The target was a protein from Enterobacteriaceae that contains a DnaB-like N-terminal domain. Its binding site was mostly helical, with a few loop residues alongside, and the binder was a 120-residue nanobody.

Target sequence: MTTPVWRNDDLEGAVIGAFFLRGADPEVMDLLATLPADIFSVRAYQDIYTGICRQARVSGVIDPVLLCNEMPELAPVITDTGRKTWVKSSLEHYVAALRRNAALRDAEKTLNEALQKLRDAHTCEAAEDALKDA

Starting nanobody: EVQLLESGGGEVQPGGSLRLSCAASGFTVSDYDMSWYRQAPGKQREWVSVILDGGFTVYAESVKGRFTISRDNAKNTLYLQMSSLRAEDTAVYYCARLTMDEEGSVSLSWGQGTLVTVKP

Backbone model:
């Protein structure tokens, strides 16, 4: 099994850590309203991000200690990402990189699906249809 | 084989102290994020404290200032020093080791637990 090329786990953790460090300021709240969880490729970070969104919406705070109580099995991961708080001023750049990686993962998936349809084609019409999907 | 064995539980009066131990085998404690959890009768298991592989510690608000997590690498053992115990601290205490697979899904390896009872 190969590691996906369009993935950076440290960058994802740094973004989660930046949300904890910044708290519910206006820029963070804008991001939480528009940024889908699937920009994170790490399952634990997707789950933590979803918890951050809920915490911000319901209580207006972003607090890793309180989140550990809500998601106890993830407490060590939440704690580890809370420590990755050094690069606060780069949040937009980190998010842009995550958006780019997610878009590239989606594009790779689409091309692989089209390639598989082409390999399975037994007629000119089926092959032409697979190429249109590419 | 990963094994975690908690000990040190017992009965204590309010305001008393206990030290819990978690003897680990099959892995090196200092290489992993380690944690303590507790479960009171009829309640969900709750997080108590974590010590990261680099030694950084975090505590649940309900125990902060009263409990201290630590480890002894020579004995490959995790500790929870509990002081100023209250009735609400009555629970079975578990230590756990965190691992994460390549998809980022977490797994916790648990011990069997040790009972702490704070008499009213």
């Amino acid at each position: 099994m190969t590691t996906p090329v369009w993935r950076n786990d440290d960058l994802e953790g740094a973004v989660i850590g930046a949300f904890f460090l910044r708290g519910a300021d206006p820029e963070v709240m804008d991001l939480l309203a528009t940024l889908p969880a699937d920009i994170f490729s790490v399952r634990a970070y997707q789950d933590i991000y979803t918890g951050i969104c809920r915490q911000a919406r319901v209580s207006g705070v972003i607090d890793p200690v309180l989140l550990c109580n809500e998601m106890p099995e993830l407490a060590p991961v939440i704690t580890d990402t809370g420590r990755k708080t050094w690069v606060k001023s780069s949040l937009e750049h980190y998010v842009a990189a995550l958006r780019r990686n997610a878009a590239l993962r989606d594009a790779e998936k689409t091309l692989n699906e089209a390639l598989q349809k082409l390999r399975d084609a037994h007629t000119c019409e089926a092959a032409e249809d697979a190429l249109k999907d590419a | 084989e990963v094994q975690l064995l908690e000990s040190g539980g017992g009965e204590v009066q309010p305001g008393g102290s206990l030290r819990l131990s978690c003897a680990a085998s099959g892995f090196t404690v200092s290489d992993y994020d380690m944690s303590w959890y507790r479960q009171a009768p009829g309640k969900q298991r709750e997080w108590v404290s974590v010590i990261l592989d680099g030694g950084f510690t975090v505590y649940a608000e309900s125990v902060k200032g009263r409990f201290t997590i630590s480890r002894d690498n020579a004995k490959n053992t995790l500790y929870l020093q509990m002081s100023s115990l209250r009735a609400e601290d009555t629970a079975v205490y578990y230590c756990a080791r965190l691992t994460m697979d390549e998809e980022g899904s977490v797994s916790l390896s648990w011990g069997q637990g040790t009972l702490v009872t704070v008499k009213p």

Residues are numbered sequentially along each chain, without an antibody numbering scheme. At the start, the nanobody's framework and binding loops (CDR1 to CDR3) rested against the target between Val65 and Arg83, while CDR3 also hydrogen-bonded to the target's Arg7, Arg43 and Ala44. Every structure here, and every gain, loss or tie, was computed rather than measured. Each trial was built on and compared with the best design so far, called the template.

## Trial 1: Asp33→Ser + Glu103→Gln

Incorporating Asp33→Ser + Glu103→Gln was predicted to boost affinity. In CDR1, Asp33 had rested against the target's Pro76, which serine only grazed. In CDR3, Gln103 kept the backbone hydrogen bond to target Arg43. Elsewhere, the binder's Trp47 and Phe56 lost contact with target Val65 and Thr79, respectively. The contacts did not explain the gain, and neither mutation could be credited alone. Both entered the template.

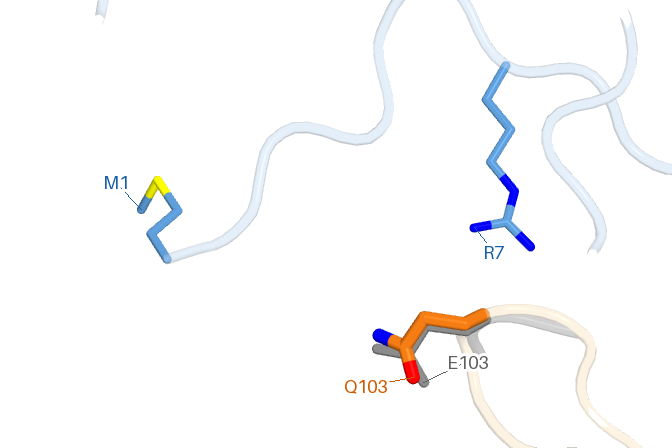
Glu103→Gln near target Met1 and Arg7, with the old side chain in gray, the new one in orange and target residues in blue. Here and below, any dashes link polar atoms that lie close in one sampled model; the discussion ignores those that don't recur across predictions.

## Trial 2: Glu102→Asp + Gly104→Leu

The model suggested that Glu102→Asp + Gly104→Leu left affinity far lower than before. Both CDR3 positions had hydrogen-bonded through their backbones, Glu102 to target Arg7 and Gly104 to target Ala44. The variant could not be placed reliably on the target. Glycine allows close approaches and backbone shapes that leucine resists, which may have mattered, though the shorter Asp102 could also have contributed.

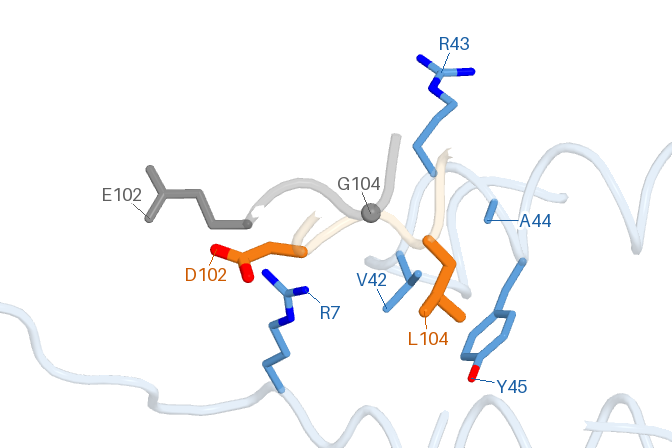
Glu102→Asp + Gly104→Leu overlaid on the template's pose, near target Arg7, Arg43 and Ala44.

## Trial 3: Val50→Leu

With Val50→Leu, predicted affinity fell. Val50 in CDR2 had nestled against target Pro76 and Thr79, and the leucine variant had no dependable binding position. Both side chains are hydrophobic, so the likely problem was leucine's extra length or different branching.

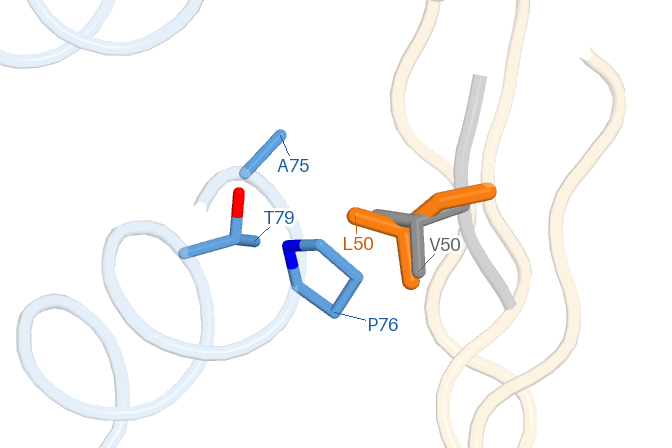
Val50→Leu beside target Ala75, Pro76 and Thr79.

## Trial 4: Leu52→Asn + Leu108→Arg

The Leu52→Asn + Leu108→Arg variant was expected to be much less able to bind. Leu52 in CDR2 had lain against target Asp80 and Arg83, and Leu108 in CDR3 against target Glu73. Arginine beside a glutamate looks attractive, yet no convincing complex emerged. Charged residues also have carbon stretches that a leucine can cover, and losing that cover at either position may have hurt.

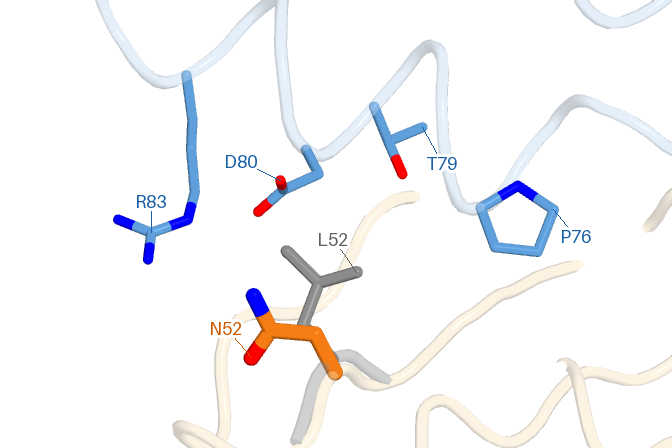
Leu52→Asn overlaid on the template's pose, near target Asp80 and Arg83.

## Trial 5: Gln103→Tyr

Incorporating Gln103→Tyr made little difference to predicted affinity. Tyrosine preserved the main-chain hydrogen bond to target Arg43. That bond uses no side-chain atoms, which probably explains the tolerance. The template kept Gln103.

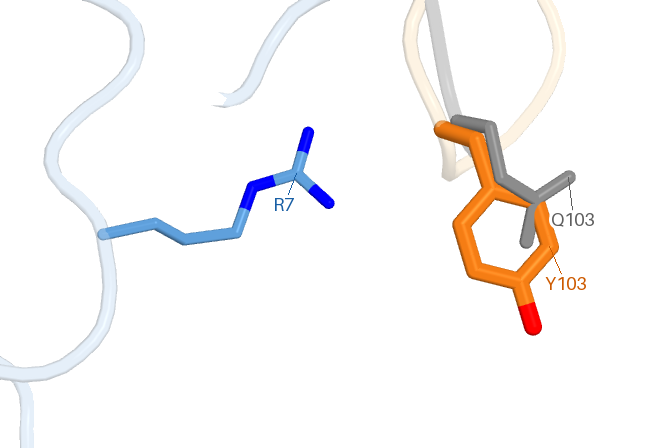
Gln103→Tyr beside target Arg7.

## Trial 6: Met100→Leu + Gly104→Glu

The model put affinity far lower after Met100→Leu + Gly104→Glu. In CDR3, Met100 had touched target Val77 and Gly104 had bonded to the backbone of target Ala44. The variant's placement was too uncertain to reveal new contacts. Suspicion again fell on the loss of glycine, but again another mutation came with it.

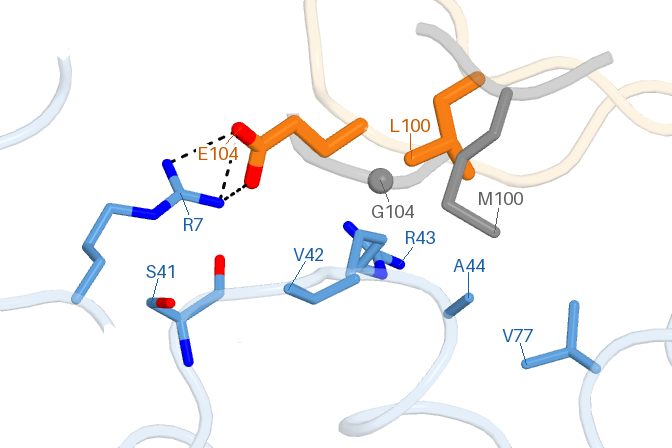
Met100→Leu + Gly104→Glu with target Arg43, Ala44 and Val77.

## Trial 7: Ser33→Phe + Val50→Tyr

With Ser33→Phe + Val50→Tyr, computed affinity dropped sharply. Both original residues sat by target Pro76, Ser33 brushing it and Val50 pressing against it. The variant found no clear fit. Two aromatic rings may have overcrowded this spot, consistent with the earlier result for leucine at position 50.

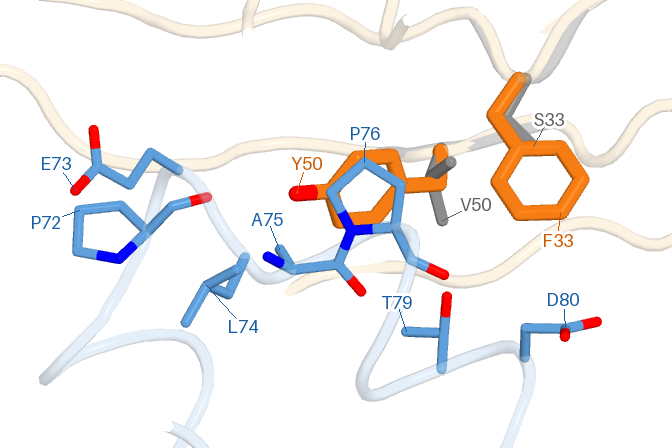
Ser33→Phe + Val50→Tyr overlaid on the template's pose, around target Pro76 and Thr79.

## Trial 8: Ser105→Tyr

The Ser105→Tyr variant was predicted to bind about as well as the template. Ser105 in CDR3 had hardly reached target Arg43, whereas tyrosine lay against it and formed a hydrogen bond. The added contacts brought no clear benefit, perhaps because displacing water and immobilizing the side chains offset them. Ser105 stayed.

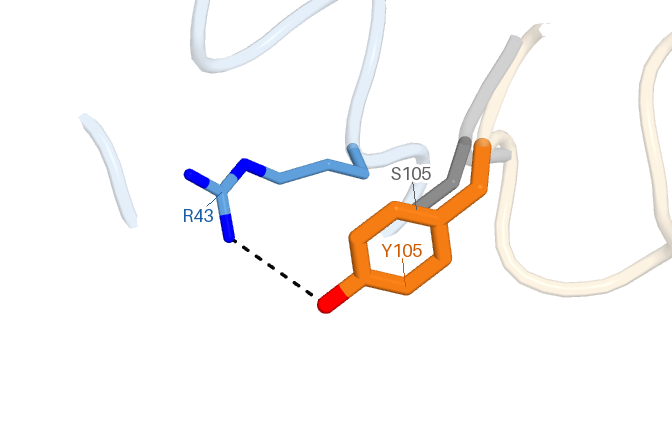
Ser105→Tyr beside target Arg43.

## Trial 9: Gly54→Asp

Incorporating Gly54→Asp raised predicted affinity. Gly54 in CDR2 had made no lasting contact, while aspartate formed a salt bridge with target Arg83. The binder's Val50 also picked up target Ala75, and its Phe56 regained target Thr79. Pairing a negative charge with the positive arginine was the likeliest source of the gain. Asp54 joined the template.

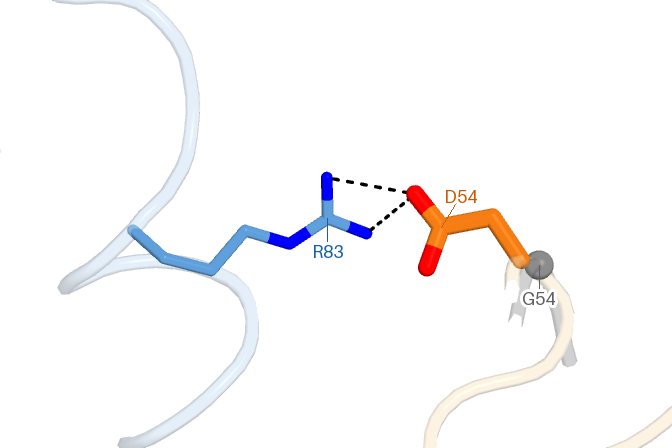
Gly54→Asp beside target Arg83.

## Trial 10: Leu52→Tyr

The model suggested that Leu52→Tyr left affinity much lower. Leucine had fitted against target Thr79, Asp80 and Arg83, and the tyrosine variant gave no trustworthy complex. The larger ring was apparently hard to accommodate in this template, though the contacts did not show why.

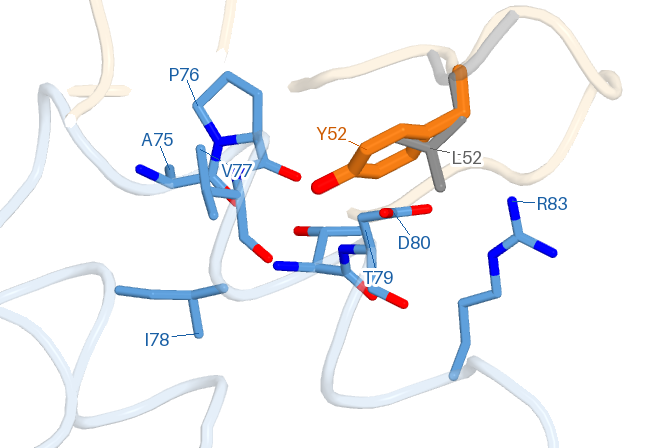
Leu52→Tyr overlaid on the template's pose, near target Thr79, Asp80 and Arg83.

## Trial 11: Leu52→Tyr + Gln103→Glu

With Leu52→Tyr + Gln103→Glu, modelled affinity fell steeply. With no reliable placement, neither position 52's contacts with the target helix nor position 103's backbone bond to target Arg43 could be confirmed. Tyrosine alone had already caused a large loss in this template, and glutamate did not rescue it.

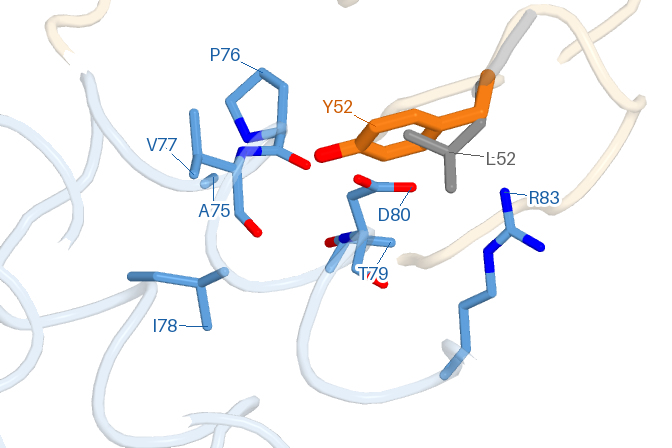
Leu52→Tyr overlaid on the template's pose, along target Ala75 to Asp80 and Arg83.

## Trial 12: Val50→Gly + Gly104→Phe

The Val50→Gly + Gly104→Phe variant was expected to be far less able to bind. It removed the side chain that had met target Ala75, Pro76 and Thr79, and added a ring where CDR3 approached target Ala44. No credible binding arrangement resulted. A cavity at the first site, crowding at the second, or both could have been responsible.

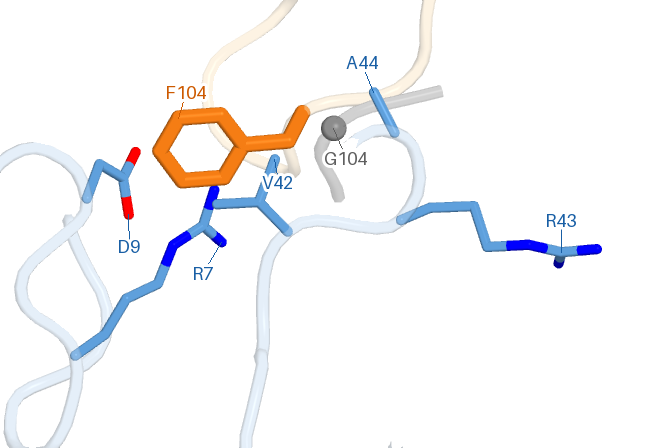
Gly104→Phe overlaid on the template's pose, near target Val42, Arg43 and Ala44.

## Trial 13: Ser33→Asp + Leu52→Tyr

Incorporating Ser33→Asp + Leu52→Tyr boosted predicted affinity. Where leucine had simply leaned on target Thr79, Asp80 and Arg83, Tyr52 lay against Pro76, Asp80 and Arg83, and hydrogen-bonded to Thr79 and the backbones of Pro76 and Asp80. Its ring and hydroxyl thus served both the nonpolar and polar parts of the helix.

Neighboring contacts shifted too. The binder's Tyr37 gained target Glu73, its Trp47 traded target Cys68 for Pro76 and Thr79, and its Val50 let go of target Ala75 and Thr79.

This variant differed from that of trial 10 only at position 33, so aspartate there changed how tyrosine fared. Yet Asp33 made no steady target contact, whereas serine had grazed Pro76. Its effect may have been indirect, perhaps through positioning the tyrosine or its loop. Both mutations entered the template.

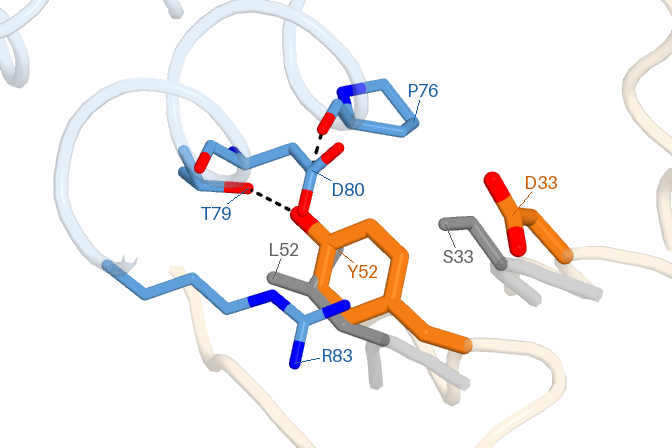
Ser33→Asp + Leu52→Tyr with target Pro76, Thr79, Asp80 and Arg83.

## Trial 14: Phe56→Glu + Gly104→Gln

According to the model, Phe56→Glu + Gly104→Gln left affinity far below the template's. Phe56 in CDR2 had lain against target Arg83, and Gly104 had bonded to target Ala44. Glutamate could in principle pair with that arginine, but the variant had no well-defined position on the target. Losing the aromatic surface, the glycine or both may have been the cause.

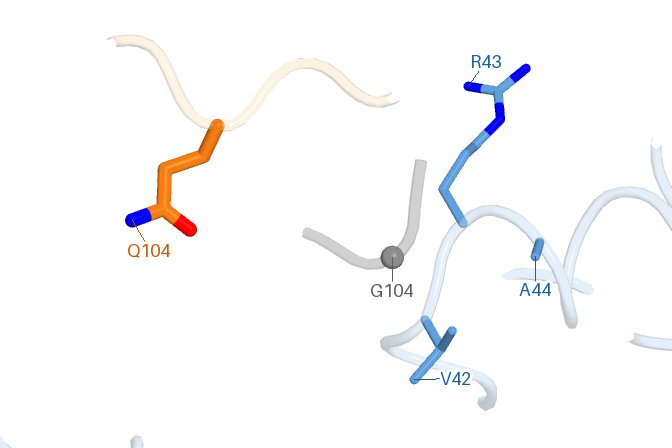
Gly104→Gln overlaid on the template's pose, near target Val42, Arg43 and Ala44.

## Trial 15: Tyr52→Glu

With Tyr52→Glu, predicted affinity plunged. Tyrosine's network with target Pro76, Thr79, Asp80 and Arg83 gave way to an unresolved binding mode. Glutamate lacks the ring and would bring a negative charge near target Asp80, so lost packing and repulsion were both plausible reasons.

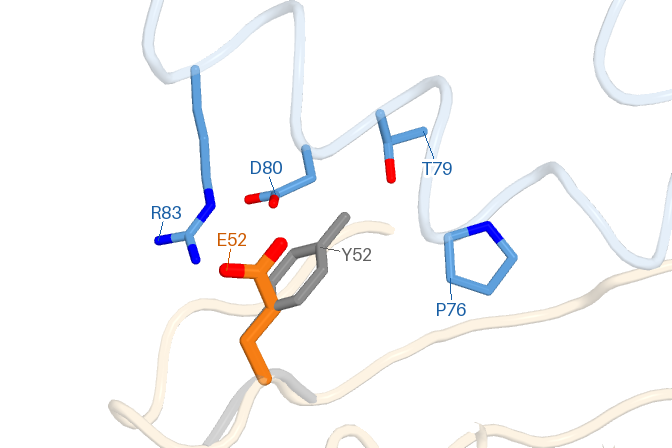
Tyr52→Glu overlaid on the template's pose, near target Pro76, Thr79, Asp80 and Arg83.

## Trial 16: Leu98→Arg

The Leu98→Arg variant was predicted to be much less able to bind. Leu98 in CDR3 had made a hydrophobic contact with target Pro76, and the arginine variant could not be positioned with confidence. A long, charged side chain probably suited the nonpolar proline ring poorly.

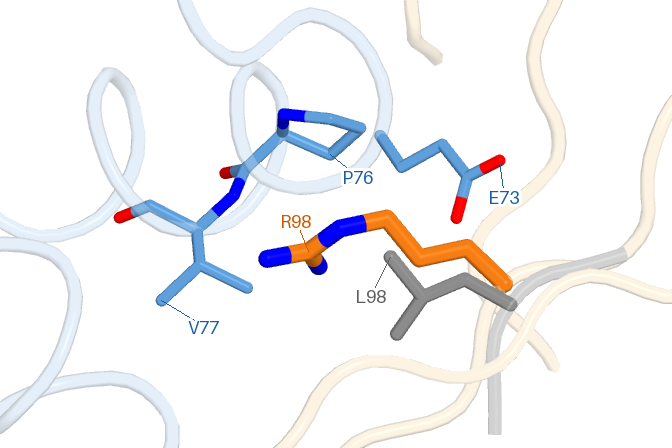
Leu98→Arg overlaid on the template's pose, near target Glu73, Pro76 and Val77.

## Trial 17: Tyr52→Lys + Leu98→Phe

Incorporating Tyr52→Lys + Leu98→Phe reduced computed affinity. Lys52 replaced tyrosine's packing and hydrogen bonds with a salt bridge to target Asp80, while Phe98 reached target Val77 as well as Pro76. The binder's Trp110 gained target Glu73, and its Trp47 lost Pro76. The salt bridge may not have repaid the loss of tyrosine, although phenylalanine's part was not isolated. Neither mutation was kept.

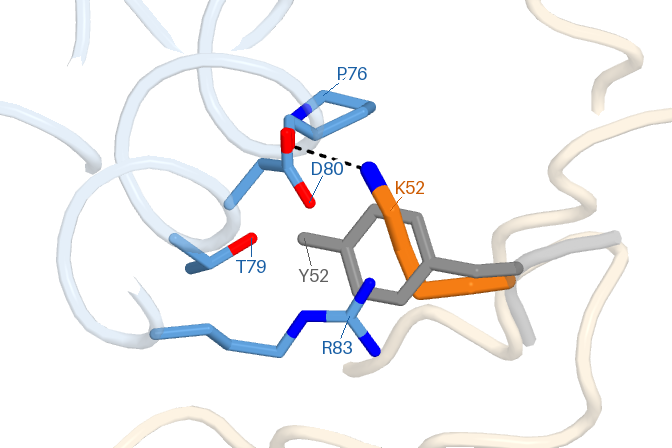
Tyr52→Lys with target Pro76, Thr79, Asp80 and Arg83.

## The best design and what the target favored

The best design came from trial 13: EVQLLESGGGEVQPGGSLRLSCAASGFTVSDYDMSWYRQAPGKQREWVSVIYDDGFTVYAESVKGRFTISRDNAKNTLYLQMSSLRAEDTAVYYCARLTMDEQGSVSLSWGQGTLVTVKP

It differed from the start by Leu52→Tyr + Gly54→Asp + Glu103→Gln, since position 33 had returned to aspartate. Its predicted binding was far better than the starting nanobody's, with moderate confidence in the modelled interface.

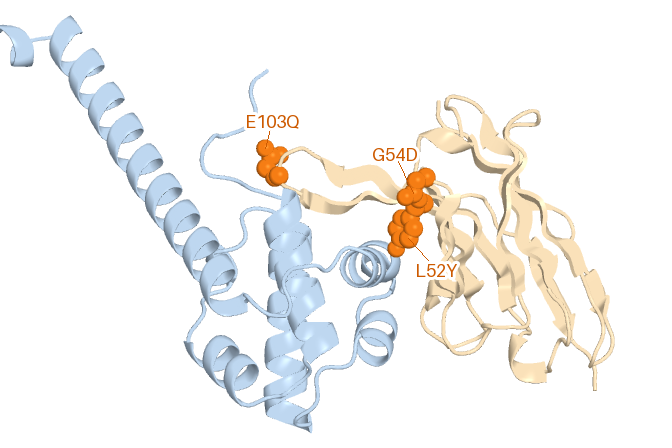
The final complex, with the target in pale blue, the binder in pale orange and side chains that differ from the start as orange spheres.

The predictions favored a binder that covered the target from Pro72 to Arg83 with aromatic and hydrophobic side chains: Tyr37 and Trp47 in the framework, a compact Val50 with Phe56 and Val58 in CDR2, and Leu98, Val106 and Leu108 in CDR3. They rewarded an aspartate at binder position 54 facing target Arg83, and a tyrosine at 52 when accompanied by Asp33 rather than Ser33.

Binder residues 102 to 104 held the target's Arg7, Arg43 and Ala44 through backbone hydrogen bonds. Tyrosine at 103 or 105 added no clear benefit, and glycine looked safest at 104, although it was only ever replaced alongside another mutation. The predictions argued against resizing Val50, placing arginine at 98, or trading Tyr52 for a charged side chain.